The starting design is a 79-residue minibinder against the transcriptional regulator MntR from Gemmatimonadota, which it meets mainly through its second and third helices and its C-terminal tail. All structures and substitution effects described here are predicted by computation, not measured.

Target sequence: MRSPQPPPSLTRSVEDYLKSVFHLTSQGGFATTSDIAEMLDVAPPSVSGMMKRLSETGLIEHVPYRGVQLTPQGRRAALQMIRRHRILESYLTSKLGYDWGDVHVEAERLEHAVSEKLIERMADALGEPRYDPHGAPIPTAAGEIEEAELVPLAESEVGSSLVLQEVGDEHPARLHYLAEQGLTPGVRLTVIDRQPFNGPTIVRLGDGTTRVVGQELALLLFCRSSDGE

Starting design: DDDEVDDFLDRLDYSNITEEEFYRLLRIYFRYRREYKRLIRSGSEMSDEFERVYKRARRSFIILMYYRRHHGHFRLRNQ

On the binder's second helix, Leu26 rests against target Leu219 and Leu220, and Phe30 against target Pro152 and Phe222. The third helix sets Ile62 among target Leu24, Asp35, Glu38 and Met39. In the tail, Arg75 and Arg77 pair with acidic target side chains. Each round modifies the template, meaning the best design so far.

## Round 1: positions 30, 68, 69 and 75

Changing binder Phe30 to Glu, Arg68 to Gln, Arg69 to Ile and Arg75 to Tyr is computed to be unfavorable, and the template stays. The variant cannot be placed reliably. In the template, Arg68 pairs with target Glu170, and Arg75 with target Glu89, Asp132 and Glu170. Removing these charges and making a packing residue acidic could both hurt, but their effects cannot be separated.

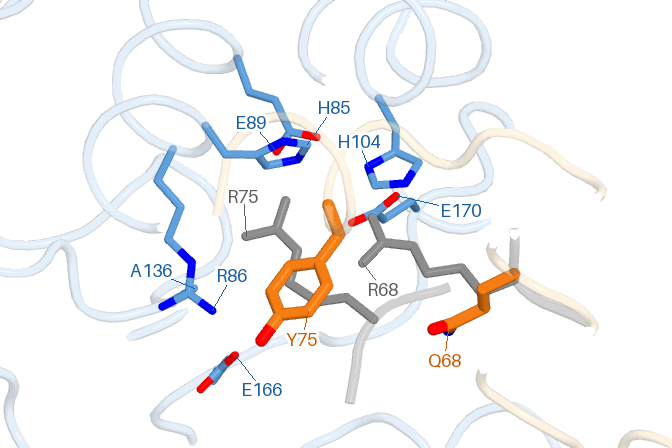
Arg75 to Tyr and Arg68 to Gln are laid onto the earlier pose, with old side chains gray, new ones orange and target residues, including Glu89 and Glu170, blue. Only one of the repeated predictions is pictured each time, with dashes for its possible hydrogen bonds; a bond that most other predictions lack is treated as absent in the text.

## Round 2: positions 54, 68, 69 and 78

Tyr54 to Ser, Arg68 to Tyr, Arg69 to Lys and Asn78 to Phe leave predicted affinity about the same and are not kept. Binder position 68 trades its salt bridge with target Glu170 for a hydrogen bond and packing with target His104. Position 69 leaves target Leu40 to pair with target Asp16 and Glu108. These exchanges may roughly cancel.

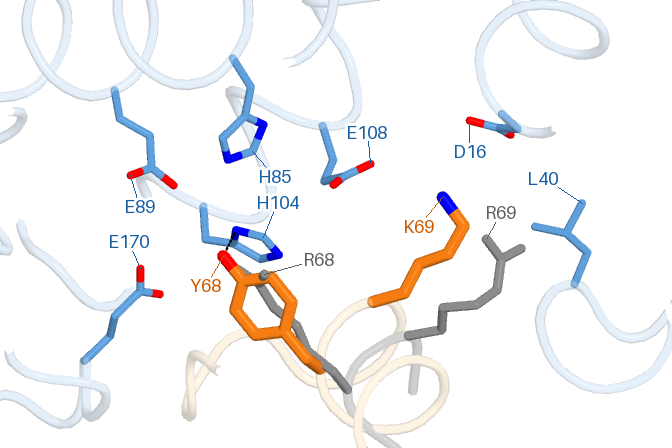
Arg69 to Lys and Arg68 to Tyr appear with target Asp16, His104, Glu108 and Glu170.

## Round 3: positions 26, 27, 74 and 78

The combination of Leu26 to Ile, Arg27 to His, Phe74 to Lys and Asn78 to His is disfavored by the calculation and dropped. No dependable pose emerges. Binder Phe74 and Asn78 only graze the target in the template, so suspicion falls on the second helix, where Leu26 and Arg27 cover target Leu219 and Arg27 hydrogen-bonds to target Gln215.

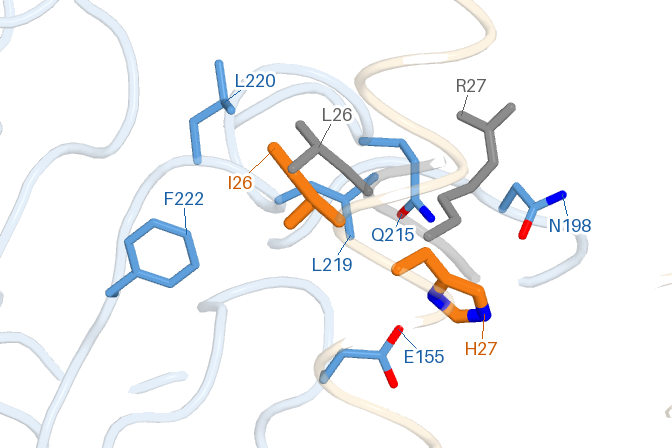
Arg27 to His and Leu26 to Ile are shown with target Gln215, Leu219 and Leu220.

## Round 4: position 73

With His73 to Gly, predicted affinity increases, and the variant becomes the template. This tail residue keeps its backbone hydrogen bond to target Glu170 and adds one to target His171, while binder Phe74 settles against target Leu220. Glycine's conformational freedom plausibly suits a site that is engaged through the main chain.

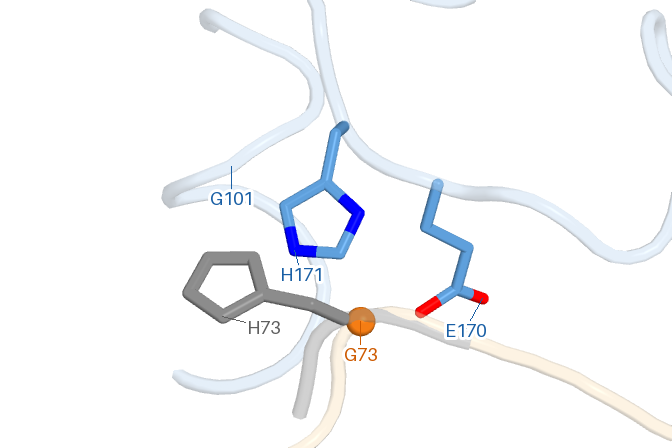
His73 to Gly is shown beside target Glu170 and His171.

## Round 5: positions 27, 58, 62 and 63

Arg27 to Asn, Arg58 to Leu, Ile62 to Lys and Ile63 to Lys are computed to be strongly unfavorable and are discarded. With the pose uncertain, only the old contacts offer clues. Leucine cannot reproduce Arg58's salt bridge to target Asp35 or its hydrogen bonds to the target backbone at Leu24 and Phe30. Lys62 would also bring charge against the target's nonpolar Leu24 and Met39.

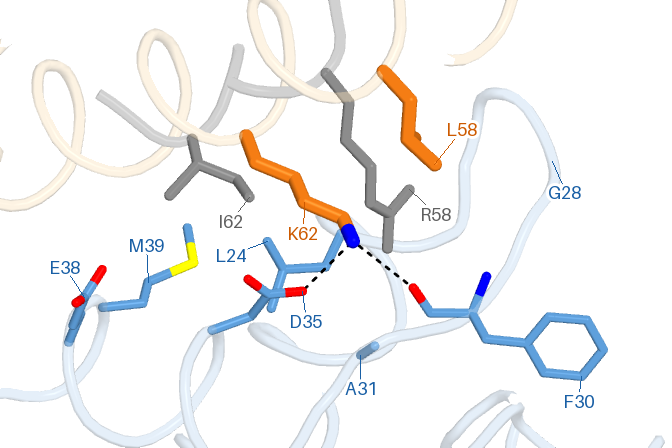
Ile62 to Lys and Arg58 to Leu appear with target Leu24, Phe30, Asp35 and Met39.

## Round 6: position 78

Asn78 to Thr is computed to be roughly neutral, so the template stands. The asparagine only brushes the target, whereas threonine lies against target His23 and hydrogen-bonds through its backbone to target Ser26 and Gln27. These added contacts near the tail's end bring no clear benefit.

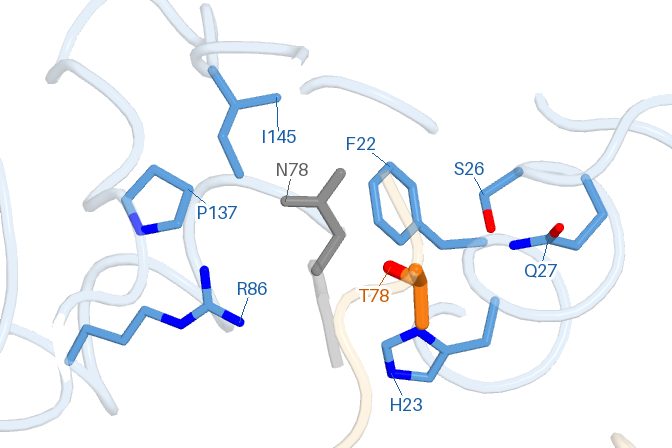
Asn78 to Thr is shown with target His23, Ser26 and Gln27.

## Round 7: position 54

Tyr54 to Phe is favored by the calculation and carried forward. On the third helix, the tyrosine skims target Gly28; without the hydroxyl, the ring rests on target Gln27. Binder Arg58 gains hydrogen bonds to target Gln27 and the Gly28 backbone, although binder Phe74 leaves target Leu220. The gain may come from better seating of this helix.

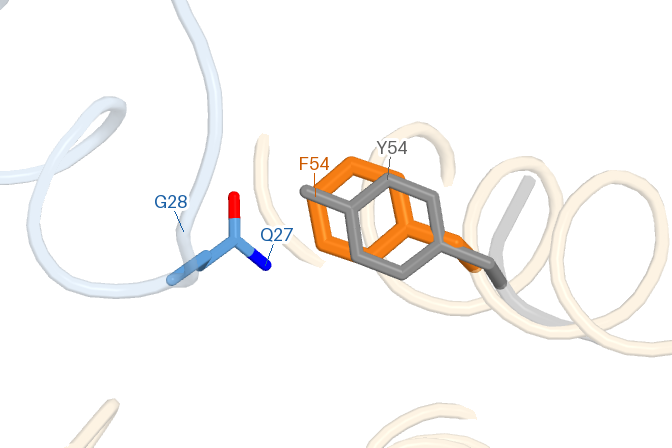
Tyr54 to Phe is shown next to target Gln27 and Gly28.

## Round 8: position 61

Predicted affinity decreases sharply with Phe61 to Met, which is not adopted. The ring spans target His23, Leu24 and Gln27, while methionine reaches only Leu24. Hydrogen bonds from binder Arg58 to target Gln27 and from binder Tyr23 to target Arg174 also disappear. In this template, the ring appears to support contacts beyond its own.

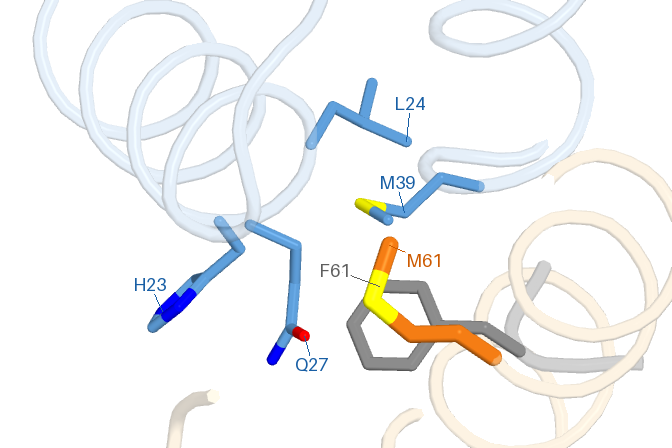
Phe61 to Met appears with target His23, Leu24, Gln27 and Met39.

## Round 9: position 66

Tyr66 to Arg makes little difference to predicted affinity, and the template is unchanged. Arginine preserves the packing against target Asp41 and adds a salt bridge to it. That gain may be offset, since binder His70 loses the same aspartate and binder Arg69 and Arg77 lose hydrogen bonds to the target backbone.

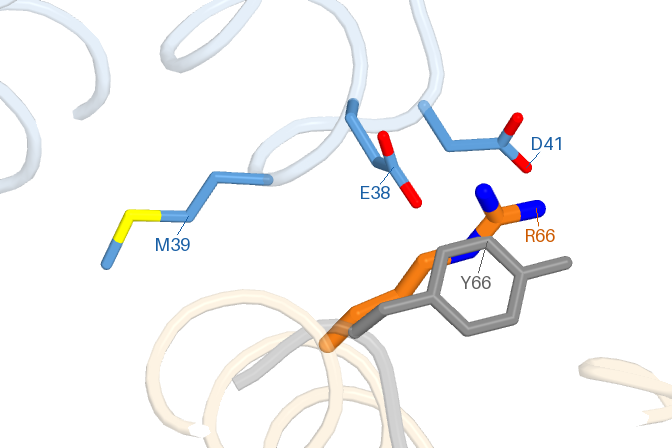
Tyr66 to Arg is shown with target Glu38, Met39 and Asp41.

## Round 10: positions 40, 66, 70 and 78

Together, Ile40 to Arg, Tyr66 to Arg, His70 to Ile and Asn78 to Thr are computed to be favorable, and all enter the template. Binder position 40, previously unengaged, now hydrogen-bonds to the backbone of target Gln27. Arg66 bonds to target Asp41 and the Glu38 backbone, Thr78 meets target Ser26 and Gln27, and Ile70 makes no lasting contact. Because Arg66 and Thr78 were each neutral alone, Arg40 is a tempting explanation, but no variant isolates it.

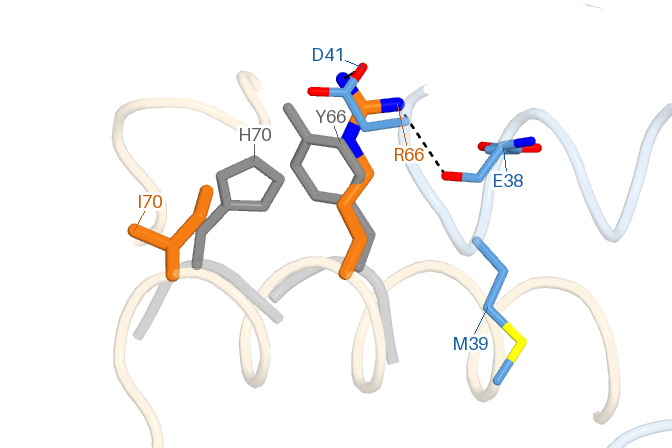
Tyr66 to Arg and His70 to Ile appear with target Glu38, Met39 and Asp41.

## Round 11: positions 26, 62 and 78

Leu26 to Val, Ile62 to Asn and Thr78 to Lys are heavily disfavored by the calculation and set aside. The variant has no trustworthy pose. Valine shortens the side chain covering target Leu219 and Leu220, and asparagine puts a polar amide against target Leu24 and Met39. Poorer nonpolar packing on both helices is a likely cause.

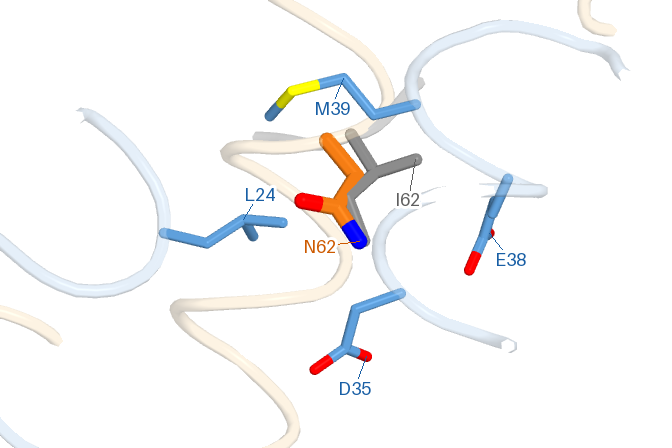
Ile62 to Asn is shown among target Leu24, Asp35, Glu38 and Met39.

## Round 12: position 38

The calculation is essentially indifferent to Arg38 to Lys, so arginine stays. Neither side chain holds a contact with the target from this spot on the second helix, and the charge is conserved.

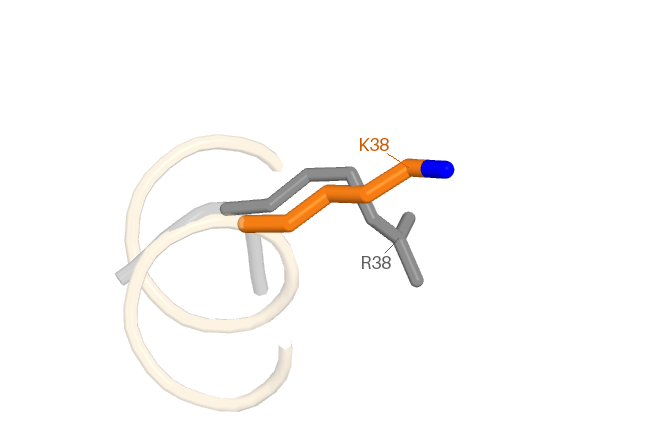
Arg38 to Lys is shown with no target residue near enough to draw.

## Round 13: positions 21, 61 and 70

Predicted affinity increases with Glu21 to Gln, Phe61 to Met and Ile70 to His, giving a new template. Binder position 21 stays off the target, and His70 just grazes target Asp41. Met61 retains target Leu24 and Gln27 but gives up His23 and Met39. Target His23 instead gains packing from binder Met65 and a hydrogen bond from binder Thr78. This compensation may explain the contrast with round 8, though methionine itself cannot be credited with the gain.

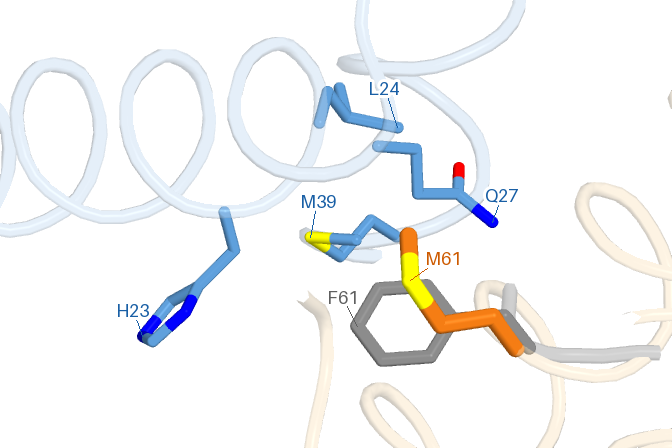
Phe61 to Met is shown beside target His23, Leu24, Gln27 and Met39.

## Round 14: positions 14, 33, 36 and 73

Tyr14 to Lys, Arg33 to Lys, Tyr36 to Phe and Gly73 to His are computed to be unfavorable, and the template holds. Binder Lys14 pairs with target Glu38 and Phe36 leans on target Gln27, but position 33 loses its hydrogen bond to the backbone of target Leu150. His73 replaces the backbone hydrogen bond to target His171 with packing. That reverses round 4 and probably contributes.

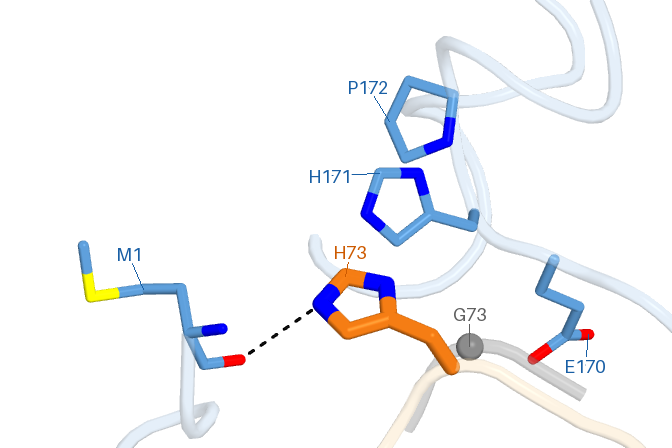
Gly73 to His appears with target Glu170, His171 and Pro172.

## Round 15: positions 40, 66, 73 and 78

With Arg40 to Ile, Arg66 to Tyr, Gly73 to His and Thr78 to Ile, predicted affinity decreases greatly, and none is kept. Binder positions 40, 73 and 78 lose their hydrogen bonds and disengage. Tyr66 still touches target Asp41 but lacks the salt bridge and the bond to the target's Glu38 backbone. The accumulated loss of polar contacts may account for the size of the drop.

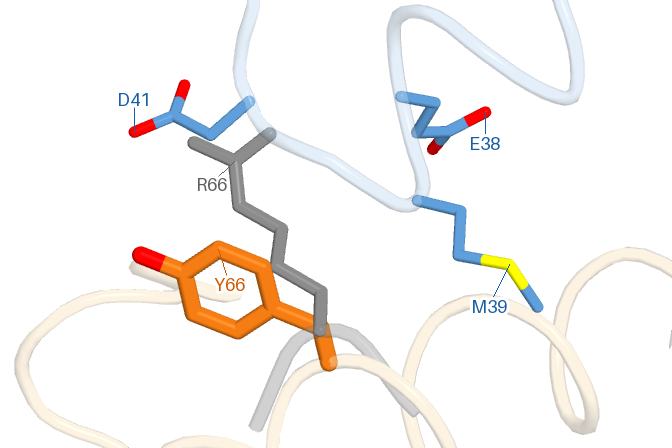
Arg66 to Tyr is shown with target Glu38, Met39 and Asp41.

## Round 16: positions 57, 75 and 77

Ala57 to Val, Arg75 to Ala and Arg77 to Met are strongly disfavored by the calculation and are not retained. The tail loses its salt bridges to target Glu89, Asp132, Glu166 and Glu170, along with hydrogen bonds to the target backbone at Ala148 and Gly168. Binder position 57 has little contact either way, so the missing arginines are the likelier cause.

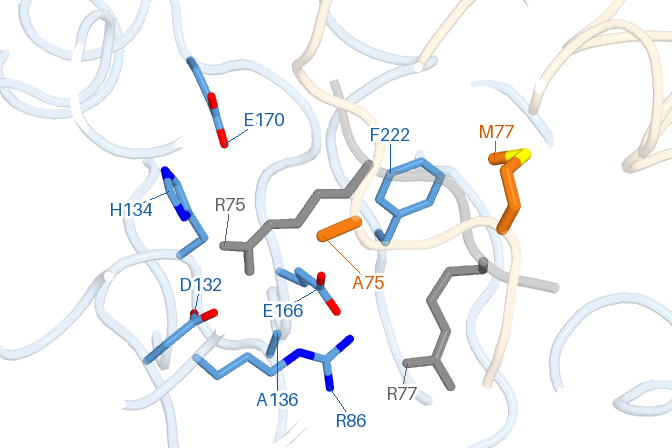
Arg75 to Ala and Arg77 to Met appear with target Arg86, Asp132, Glu166 and Glu170.

## The resulting design

The best design overall is the template from round 13, which the calculation favors over the start by a wide margin. It carries Glu21 to Gln, Ile40 to Arg, Tyr54 to Phe, Phe61 to Met, Tyr66 to Arg, His73 to Gly and Asn78 to Thr.

Final sequence: DDDEVDDFLDRLDYSNITEEQFYRLLRIYFRYRREYKRLRRSGSEMSDEFERVFKRARRSMIILMRYRRHHGGFRLRTQ

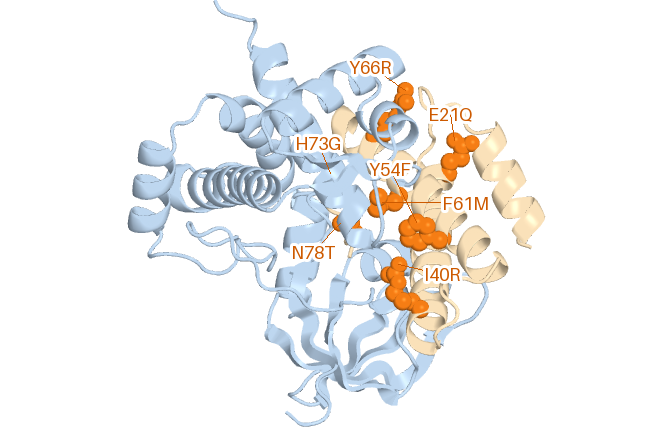
The whole final complex shows the target in pale blue and the binder in pale orange, with side chains that differ from the start as orange spheres.

## What this target wants

The predictions favor nonpolar anchors flanked by arginines. Binder Leu26 and Phe30 cover the target patch around Pro152, Leu219, Leu220 and Phe222, while binder Ile62 covers target Leu24 and Met39. Arginines at binder positions 58, 66, 75 and 77 each combine a salt bridge with hydrogen bonding to the target backbone, and those at 27, 33 and 40 add further hydrogen bonds. Most of this evidence comes from grouped substitutions, and Arg66 alone is neutral.

The clearest individual preferences are glycine at binder position 73, where the backbone makes the contacts, and phenylalanine at 54, against target Gln27. Position 61 depends on context: methionine is accepted in a design where binder Met65 and Thr78 engage target His23, but is costly as a lone substitution in an earlier template.

The predictions argue against stripping the tail of its arginines, shrinking the anchors or making them polar, and assuming that an extra contact at the edge of the interface will help by itself.